A patch of protein that mixes opposite charges with small nonpolar side chains poses a chemical problem: how can a binder cover it and still repay the polar groups for the water they lose? Our target, a bacterial copper chaperone, presents such a patch across a helix, a strand and a loop.

Target sequence: MERLSFEIEGMSCGHCVARVEKTLSKLDGVQVLKVDVGSADIRYDPDRTPFRTIAQALDEAGYQAKAPVQEERLA

Starting antibody Fv: VH: DVKLQESGGGSVKLGGSLKLSCVVSGFSVREYYMSWVRQTPEKRLELVAVISDGSGEPYYPDNVKGRFTISRDNAENTLYLQMSSLKSEDTALYYCARQLNFFGGFDYWGQGTSVTVSS VL: DIQLTQSPASLAVSLGQRATISCRASQSVEVEGVSFLHWYQHKPGQPPKLLIKYADVLESGVPARFSGSGSGTDFTLNIHPVEEEDTATYYCQHSVVYPLTFGGGTKLEIK

Folding the sequences together gives this model.
């Protein structure tokens, strides 16, 4: 599993943080480490759930994930 | 791996004071909402205090507000609960627990430390 | 404060059967399609363990025989099939507003 921190647009309230947590937690191979307004910190298995799948799930919930330049993974 | 370990419980007389500690490993206590939750002798679970992941004000339910103070020491990665003016109703098993966000559940708990308040 | 009422207070279930535990909130715990209701398993001598978050999301490492359902004010925890190791007290808890509150617990025994 790899660690990733990324920005999220469209979050405007405290309860939105929980909606993002729920959305991410439903994804196979994704462990949520923290969610703040505007960002999330996760561990995930990119072979099971690539970042594009994560971004699509968030988009369907109304939130736009911004991948880091080059879609880098935290060590 | 994530571990939370409470200590500092014991027996204390009505009106007394006690300070609980929770040493955390596997994450930084600074980066999460941290809470104290107690289980009464009747097996009820009750929130006691919450400290934010930043500089926001701690939250206390009315029944402990003014008597209990939650705090943390980021350098020691330790959460504290200072209890004063203890009442018999404060007899409980005290857990420290973590939240991923302010409106989330408690995803990790310690083993608890027992506090008995006697006359 | 939002009160959570669990039923039954206790139940005994045969191995391999279904256990159903109910939690009813005095006010809705739902905001924008998310129910802020969580379930915990508490075995004697152990800390509580988060089983289900946001009504129906299984916490990582929790067996699939646990499931949650419901929305708004009425919620259910199901255990099927029930195993010997499931002897515990189960609590619901809401997080929609402060103070966060817990249900009174439901004691499950395997007969």
């Amino acid at each position: 599993m790899e660690r990733l921190s990324f920005e999220i647009e469209g979050m405007s309230c405290g309860h939105c943080v929980a909606r993002v947590e729920k959305t991410l937690s439903k994804l196979d191979g994704v462990q949520v480490l923290k969610v703040d307004v505007g960002s999330a910190d996760i561990r995930y298995d990119p072979d099971r759930t690539p970042f594009r799948t994560i971004a699509q799930a968030l988009d369907e919930a109304g939130y736009q994930a911004k991948a880091p330049v080059q879609e880098e993974r935290l060590a | 791996d994530v571990k939370l370990q409470e200590s500092g419980g014991g027996s204390v007389k009505l009106g007394g004071s006690l300070k609980l500690s929770c040493v955390v490993s596997g994450f930084s206590v600074r980066e999460y909402y941290m809470s104290w939750v107690r289980q009464t002798p009747e097996k009820r679970l009750e929130l006691v205090a919450v400290i934010s992941d930043g500089s926001g004000e701690p939250y206390y339910p009315d029944n402990v507000k003014g008597r209990f103070t939650i705090s943390r020491d980021n350098a020691e990665n330790t959460l504290y609960l200072q209890m004063s003016s203890l009442k018999s109703e404060d007899t409980a098993l005290y857990y420290c627990a973590r939240q991923l966000n302010f409106f989330g559940g408690f995803d990790y708990w310690g083993q608890g430390t027992s506090v008995t308040v006697s006359s | 404060d939002i009160q959570l009422t669990q039923s039954p207070a206790s139940l005994a279930v045969s191995l391999g059967q279904r256990a159903t535990i109910s939690c009813r909130a005095s006010q809705s715990v739902e905001v924008e399609g998310v129910s802020f209701l969580h379930w915990y398993q508490h075995k004697p001598g152990q800390p509580p363990k988060l089983l289900i978050k946001y009504a129906d999301v299984l916490e990582s490492g929790v067996p699939a025989r646990f499931s949650g359902s419901g929305s708004g004010t009425d919620f259910t925890l199901n255990i099927h099939p029930v195993e010997e190791e499931d002897t515990a007290t189960y609590y619901c808890q809401h997080s929609v507003v402060y103070p966060l509150t817990f249900g009174g617990g439901t004691k499950l025994e395997i007969k």

Numbering runs sequentially along each chain, not by an antibody scheme. All structures and binding changes here are computed, not measured in a laboratory. Each step modifies the template, meaning the best design so far.

## Step 1: Heavy-chain 104

Heavy-chain Gly104, in CDR-H3, has no steady contact with the target. How does serine in its place alter recognition?

Result: Predicted recognition improves greatly, and this variant becomes the template. The serine hydrogen-bonds to target Glu21, probably helping to satisfy that carboxylate. Other contacts shift too: heavy-chain Leu100 gains a backbone hydrogen bond to target Lys34, while heavy-chain Glu31 loses its own.

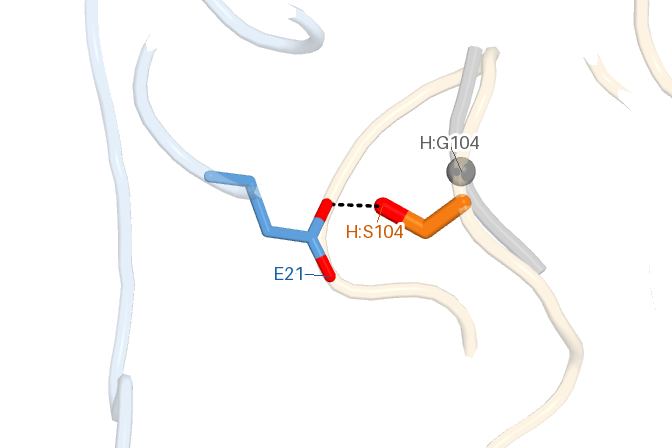
Serine (orange) in place of heavy-chain Gly104 (gray), with target Glu21 (blue). Only one of the repeated predictions is pictured each time, with dashes for its possible hydrogen bonds; the text goes by what most predictions agree on, which may be fewer bonds.

## Step 2: Heavy-chain 32

Heavy-chain Tyr32 lies against target Lys34 and hydrogen-bonds to the backbone of target Leu33. What should we expect from glutamate in its place?

Result: Binding is expected to diminish greatly, so tyrosine stays. The variant cannot be placed reliably on the target. Presumably an opposite charge near the lysine cannot replace the ring and its hydrogen-bond donor.

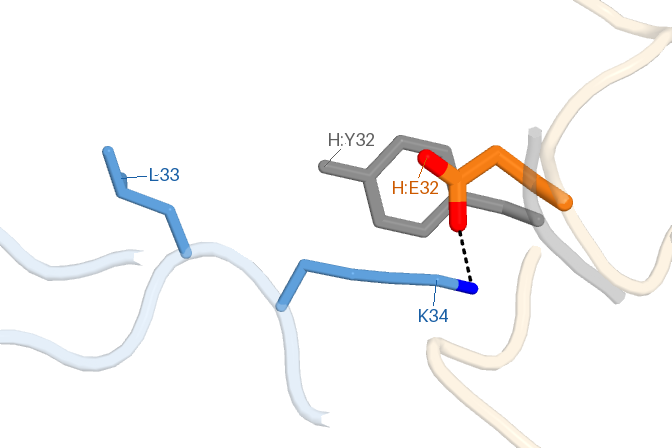
Glutamate in place of heavy-chain Tyr32, with target Leu33 and Lys34.

## Step 3: Light-chain 56

Light-chain Asp56, in CDR-L2, forms a salt bridge with target Lys22. With asparagine in its place, does the variant bind more tightly than the template?

Result: No, it is predicted to bind less tightly, and aspartate stays. Asparagine only grazes the lysine, which also loses its backbone hydrogen bond with light-chain Tyr54. Since the size hardly changes, the missing charge is the likely cause.

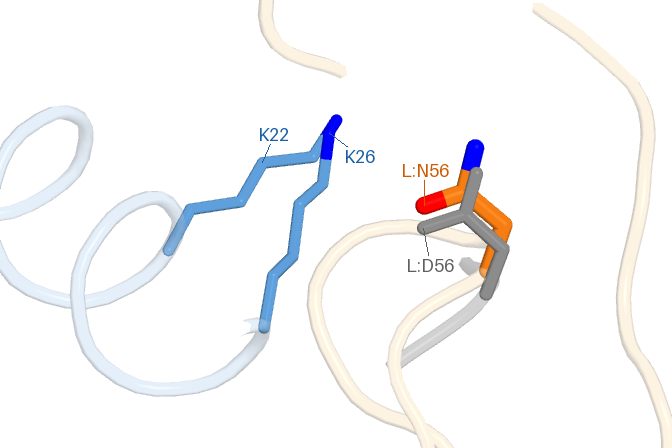
Asparagine in place of light-chain Asp56, with target Lys22 and Lys26.

## Step 4: Light-chain 54, 56 and 57

Light-chain Tyr54 covers target Ala18, Glu21 and Lys22, hydrogen-bonding to the latter two. Light-chain Asp56 pairs with that lysine, and light-chain Val57 rests against target Lys22, Ser25 and Lys26. Do arginine, glutamate and alanine in their respective places favour binding?

Result: They strongly disfavour predicted binding and are dropped. No dependable arrangement of the complex emerges. Lost packing and a positive charge near lysines may both contribute, but we cannot separate them.

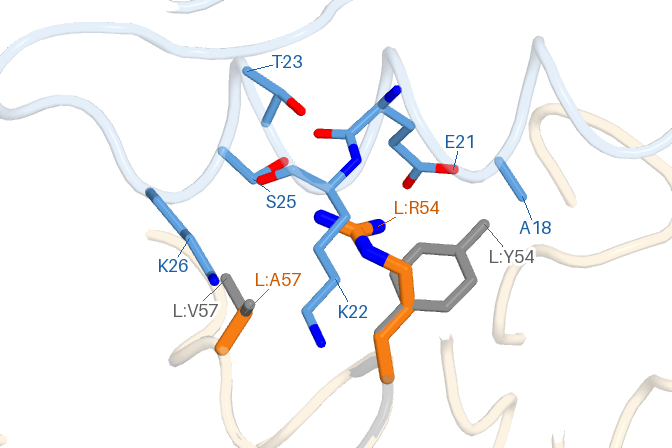
Arginine and alanine in place of light-chain Tyr54 and Val57, laid onto the template's pose, with target Ala18, Glu21, Lys22, Ser25 and Lys26.

## Step 5: Heavy-chain 101

Heavy-chain Asn101 touches target Val17 and hydrogen-bonds to target Glu21. Does histidine in its place sacrifice binding strength?

Result: No, computed strength improves, and histidine joins the template. It keeps both contacts and also reaches target Ala18, although heavy-chain Ser104 loses its hydrogen bond to the glutamate. The ring seems to suit a spot where nonpolar surface adjoins a carboxylate.

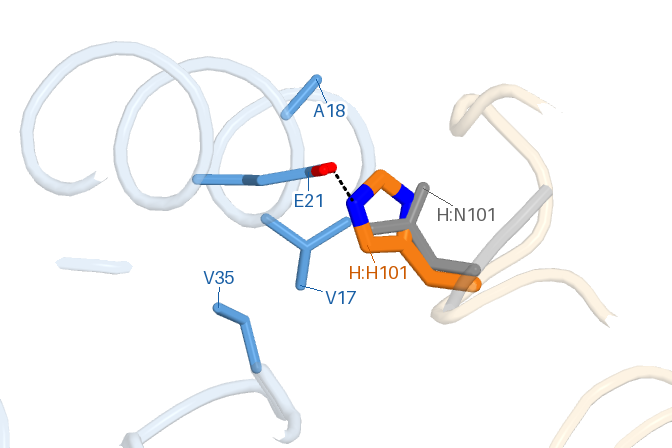
Histidine in place of heavy-chain Asn101, with target Val17, Ala18 and Glu21.

## Step 6: Heavy-chain 32 and 100, light-chain 53

Heavy-chain Tyr32 engages target Leu33 and Lys34, and heavy-chain Leu100 nestles against target Glu21 and Val32. Light-chain Lys53, in the framework, forms a salt bridge with target Glu21 and a hydrogen bond with target Ser25. How do histidine, asparagine and leucine in their respective places alter recognition?

Result: Modelled recognition worsens greatly, and the template stands. The salt bridge and the bonds to target Leu33 and Ser25 disappear, as does contact with target Val32. The new asparagine and heavy-chain Ser104 hydrogen-bond to target Glu21, apparently too little compensation for the combined losses.

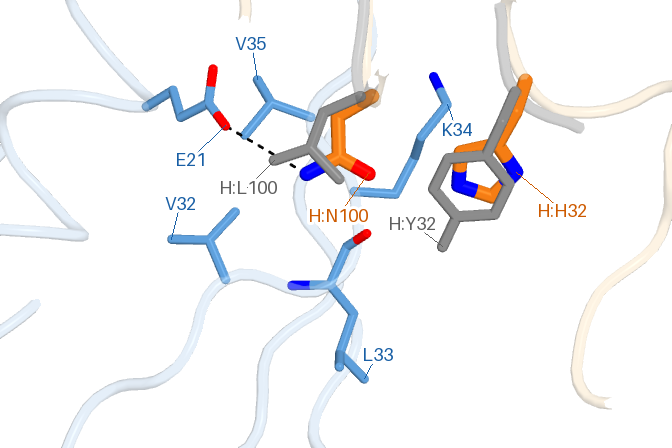
Asparagine and histidine in place of heavy-chain Leu100 and Tyr32, with target Glu21, Val32, Leu33 and Lys34.

## Step 7: Heavy-chain 104, light-chain 31 and 56

Heavy-chain Ser104 now just brushes target Glu21, light-chain Val31 leans on target His15, and light-chain Asp56 pairs with target Lys22. What is the expected effect of asparagine, threonine and asparagine in their respective places?

Result: Binding is expected to fall sharply, and none is kept. The complex is too uncertain to show contacts. The light-chain Asp56 substitution is unfavourable alone, so it probably explains part of the loss.

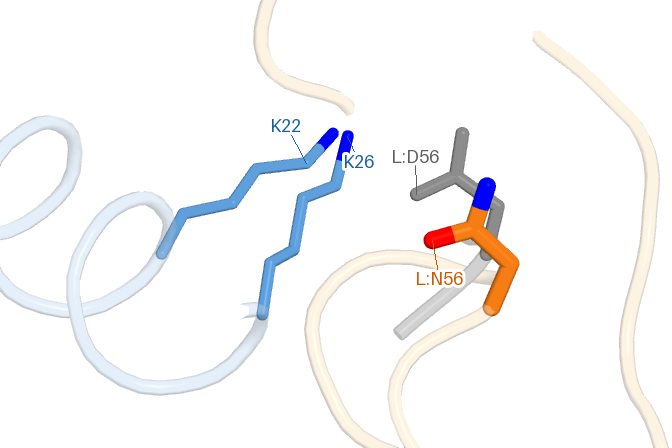
Asparagine in place of light-chain Asp56, with target Lys22 and Lys26.

## Step 8: Light-chain 56

Consider again the salt bridge to target Lys22. Does tyrosine in place of light-chain Asp56 give tighter binding?

Result: No, predicted binding is far weaker, and aspartate remains. Tyrosine lies against the lysine and hydrogen-bonds to it, but the salt bridge goes, along with the backbone hydrogen bond between that lysine and light-chain Tyr54. As with asparagine, a neutral partner seems inadequate.

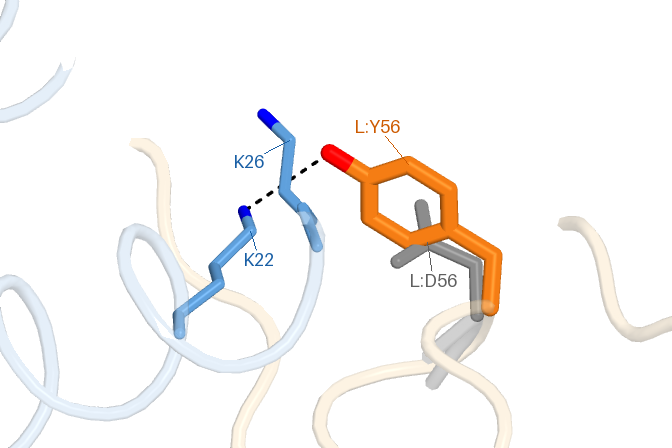
Tyrosine in place of light-chain Asp56, with target Lys22 and Lys26.

## Step 9: Heavy-chain 104

Heavy-chain Ser104 sits just within reach of target Glu21. Does histidine in its place favour or disfavour binding?

Result: It strongly disfavours computed binding, so serine stays. Both the new ring and heavy-chain His101 press against the glutamate, while light-chain Tyr54 loses its backbone hydrogen bond with target Lys22. Crowding is a plausible explanation.

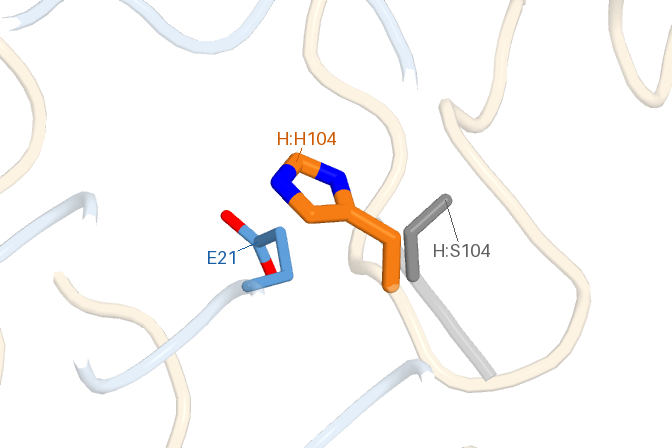
Histidine in place of heavy-chain Ser104, with target Glu21.

## Step 10: Light-chain 97

Light-chain Val97, in CDR-L3, makes no lasting contact with the target. Does glutamate in its place sacrifice strength?

Result: No, predicted strength is roughly preserved, and the template is unchanged. Glutamate does not engage the target either, which probably explains the indifference.

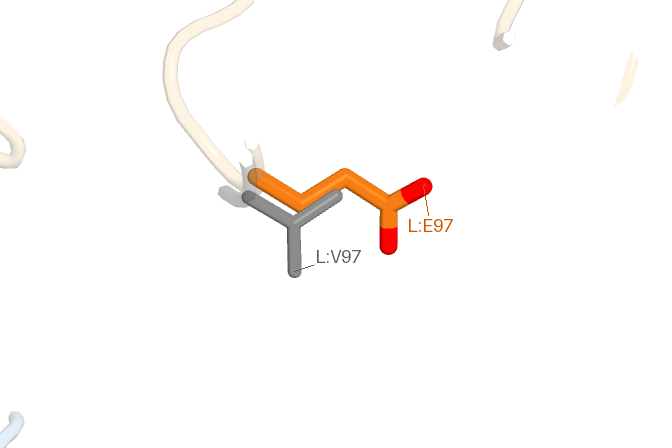
Glutamate in place of light-chain Val97, with no target residue near enough to draw.

## Step 11: Heavy-chain 32 and 101, light-chain 54

Heavy-chain Tyr32 hydrogen-bonds to the backbone of target Leu33, while heavy-chain His101 and light-chain Tyr54 lie on the helix and bond to target Glu21. How do phenylalanine, leucine and glutamine in their respective places alter recognition?

Result: Predicted recognition is far worse, with no trustworthy placement, and all are discarded. Phenylalanine and leucine lack side-chain donors, and glutamine lacks a ring, so any of them could be responsible.

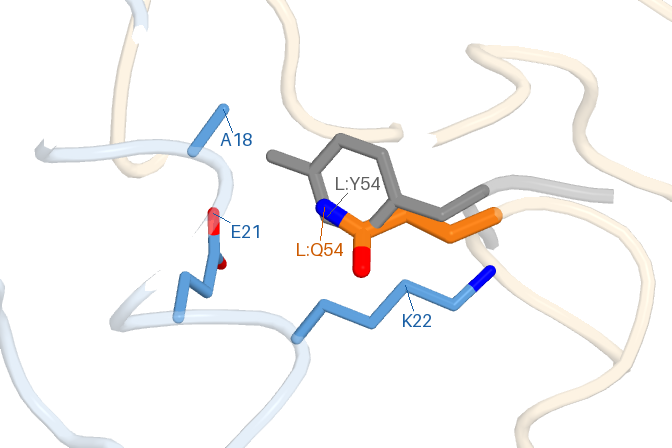
Glutamine in place of light-chain Tyr54, with target Ala18, Glu21 and Lys22.

## Step 12: Heavy-chain 31, light-chain 96 and 100

Heavy-chain Glu31 skims target Lys34, while light-chain Val96 and Leu100 have no steady target contact. What should we expect from serine, leucine and tryptophan in their respective places?

Result: They are expected to enhance binding, and all enter the template. Serine still skims the lysine, leucine just reaches target His15, and tryptophan has no stable target contact. Heavy-chain Phe103 gains contact with target Val17, perhaps through loop adjustment, but the contacts do not clearly explain the gain or single out a substitution.

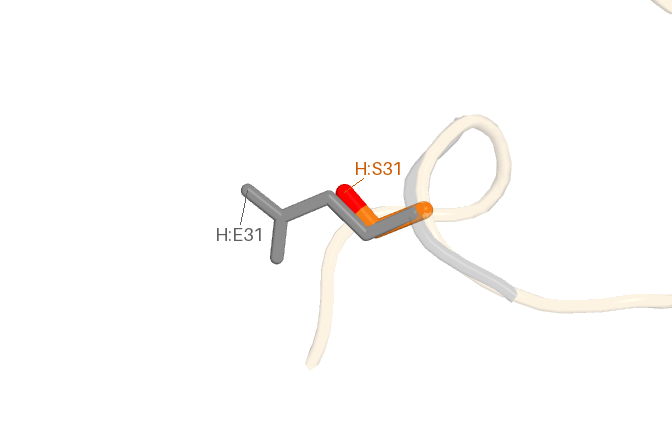
Serine in place of heavy-chain Glu31, with no target residue near enough to draw.

## Step 13: Heavy-chain 100

Heavy-chain Leu100 fits against target Glu21 and Val32 and makes a backbone hydrogen bond with target Lys34. Does glycine in its place tighten binding?

Result: No, modelled binding is much weaker, and leucine stays. The backbone bond survives, but the packing vanishes and heavy-chain Tyr32 loses its bond to target Leu33. Nonpolar bulk between helix and strand appears important.

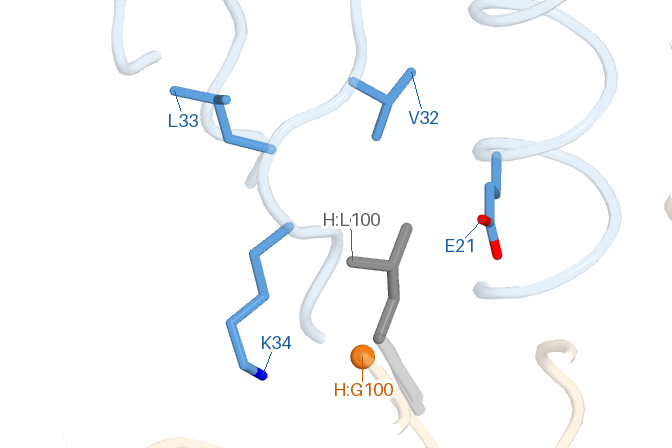
Glycine in place of heavy-chain Leu100, with target Glu21, Val32, Leu33 and Lys34.

## Step 14: Heavy-chain 104, light-chain 34 and 54

Heavy-chain Ser104 grazes target Glu21, light-chain Val34 touches target Arg19, and light-chain Tyr54 covers the helix and bonds to target Glu21. Do glycine, leucine and phenylalanine in their respective places favour or disfavour binding?

Result: They are predicted to do neither, and the template stands. Phenylalanine keeps the packing but loses the bond to the glutamate, while leucine extends to target Ala18 and Lys22. These effects may cancel. Glycine still grazes the glutamate, and serine may matter less now that its own hydrogen bond is gone.

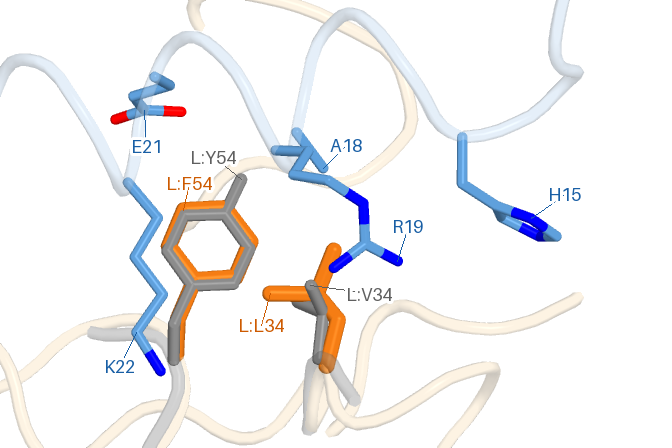
Phenylalanine and leucine in place of light-chain Tyr54 and Val34, with target Ala18, Arg19, Glu21 and Lys22.

## Step 15: Heavy-chain 54 and 107, light-chain 36

Heavy-chain Gly54 and Asp107 lack steady target contacts, while light-chain Phe36 rests on target His15 and Ala18. Do lysine, asparagine and leucine in their respective places sacrifice strength?

Result: No, computed strength is about the same, and none is adopted. The lysine forms a salt bridge with target Asp36 but also approaches target Lys34, so repulsion may offset attraction. Asparagine stays disengaged, and leucine retains only a faint contact with target Ala18.

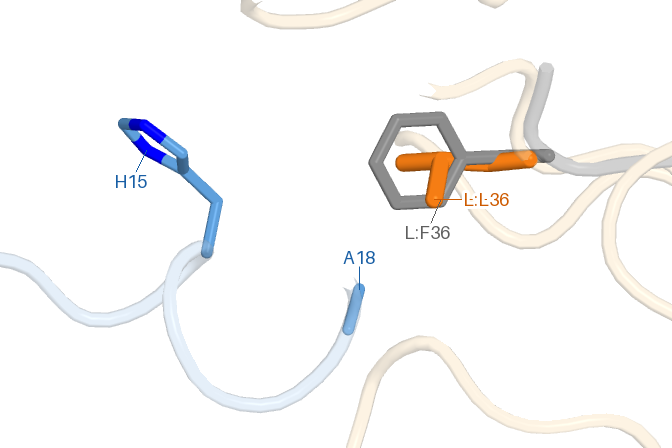
Leucine in place of light-chain Phe36, with target His15 and Ala18.

## What does this target want?

The best design comes from step 12 and is predicted to bind far better than the start. It carries heavy-chain Ser31, His101 and Ser104, with light-chain Leu96 and Trp100.

Final sequence: VH: DVKLQESGGGSVKLGGSLKLSCVVSGFSVRSYYMSWVRQTPEKRLELVAVISDGSGEPYYPDNVKGRFTISRDNAENTLYLQMSSLKSEDTALYYCARQLHFFSGFDYWGQGTSVTVSS VL: DIQLTQSPASLAVSLGQRATISCRASQSVEVEGVSFLHWYQHKPGQPPKLLIKYADVLESGVPARFSGSGSGTDFTLNIHPVEEEDTATYYCQHSLVYPWTFGGGTKLEIK

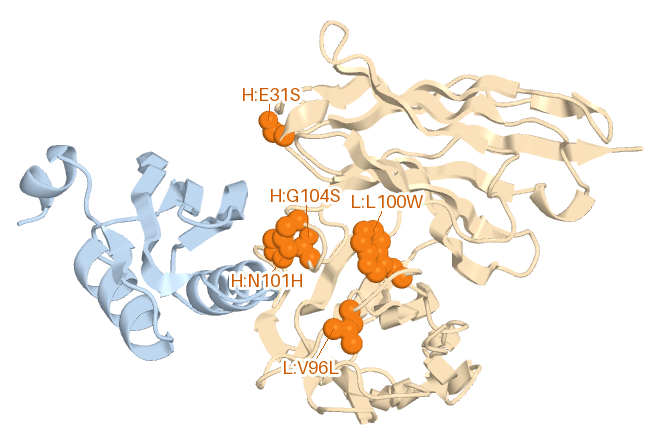
The final complex, with the target pale blue, the binder pale orange and side chains that differ from the start as orange spheres.

Along the helix, the predictions favour a negative charge at light-chain 56 facing target Lys22, and a hydrogen-bonding ring at heavy-chain 101 beside target Val17, Ala18 and Glu21. They favour a small residue at heavy-chain 104. An aromatic ring at light-chain 54 and a positive charge at light-chain 53 also look useful, though that evidence comes only from combined substitutions.

Toward the strand, they favour nonpolar bulk at heavy-chain 100 and tyrosine at heavy-chain 32, which both packs and bonds to the target's backbone. They argue against neutralising light-chain Asp56, removing the side chain of heavy-chain Leu100, or crowding target Glu21 from heavy-chain 104.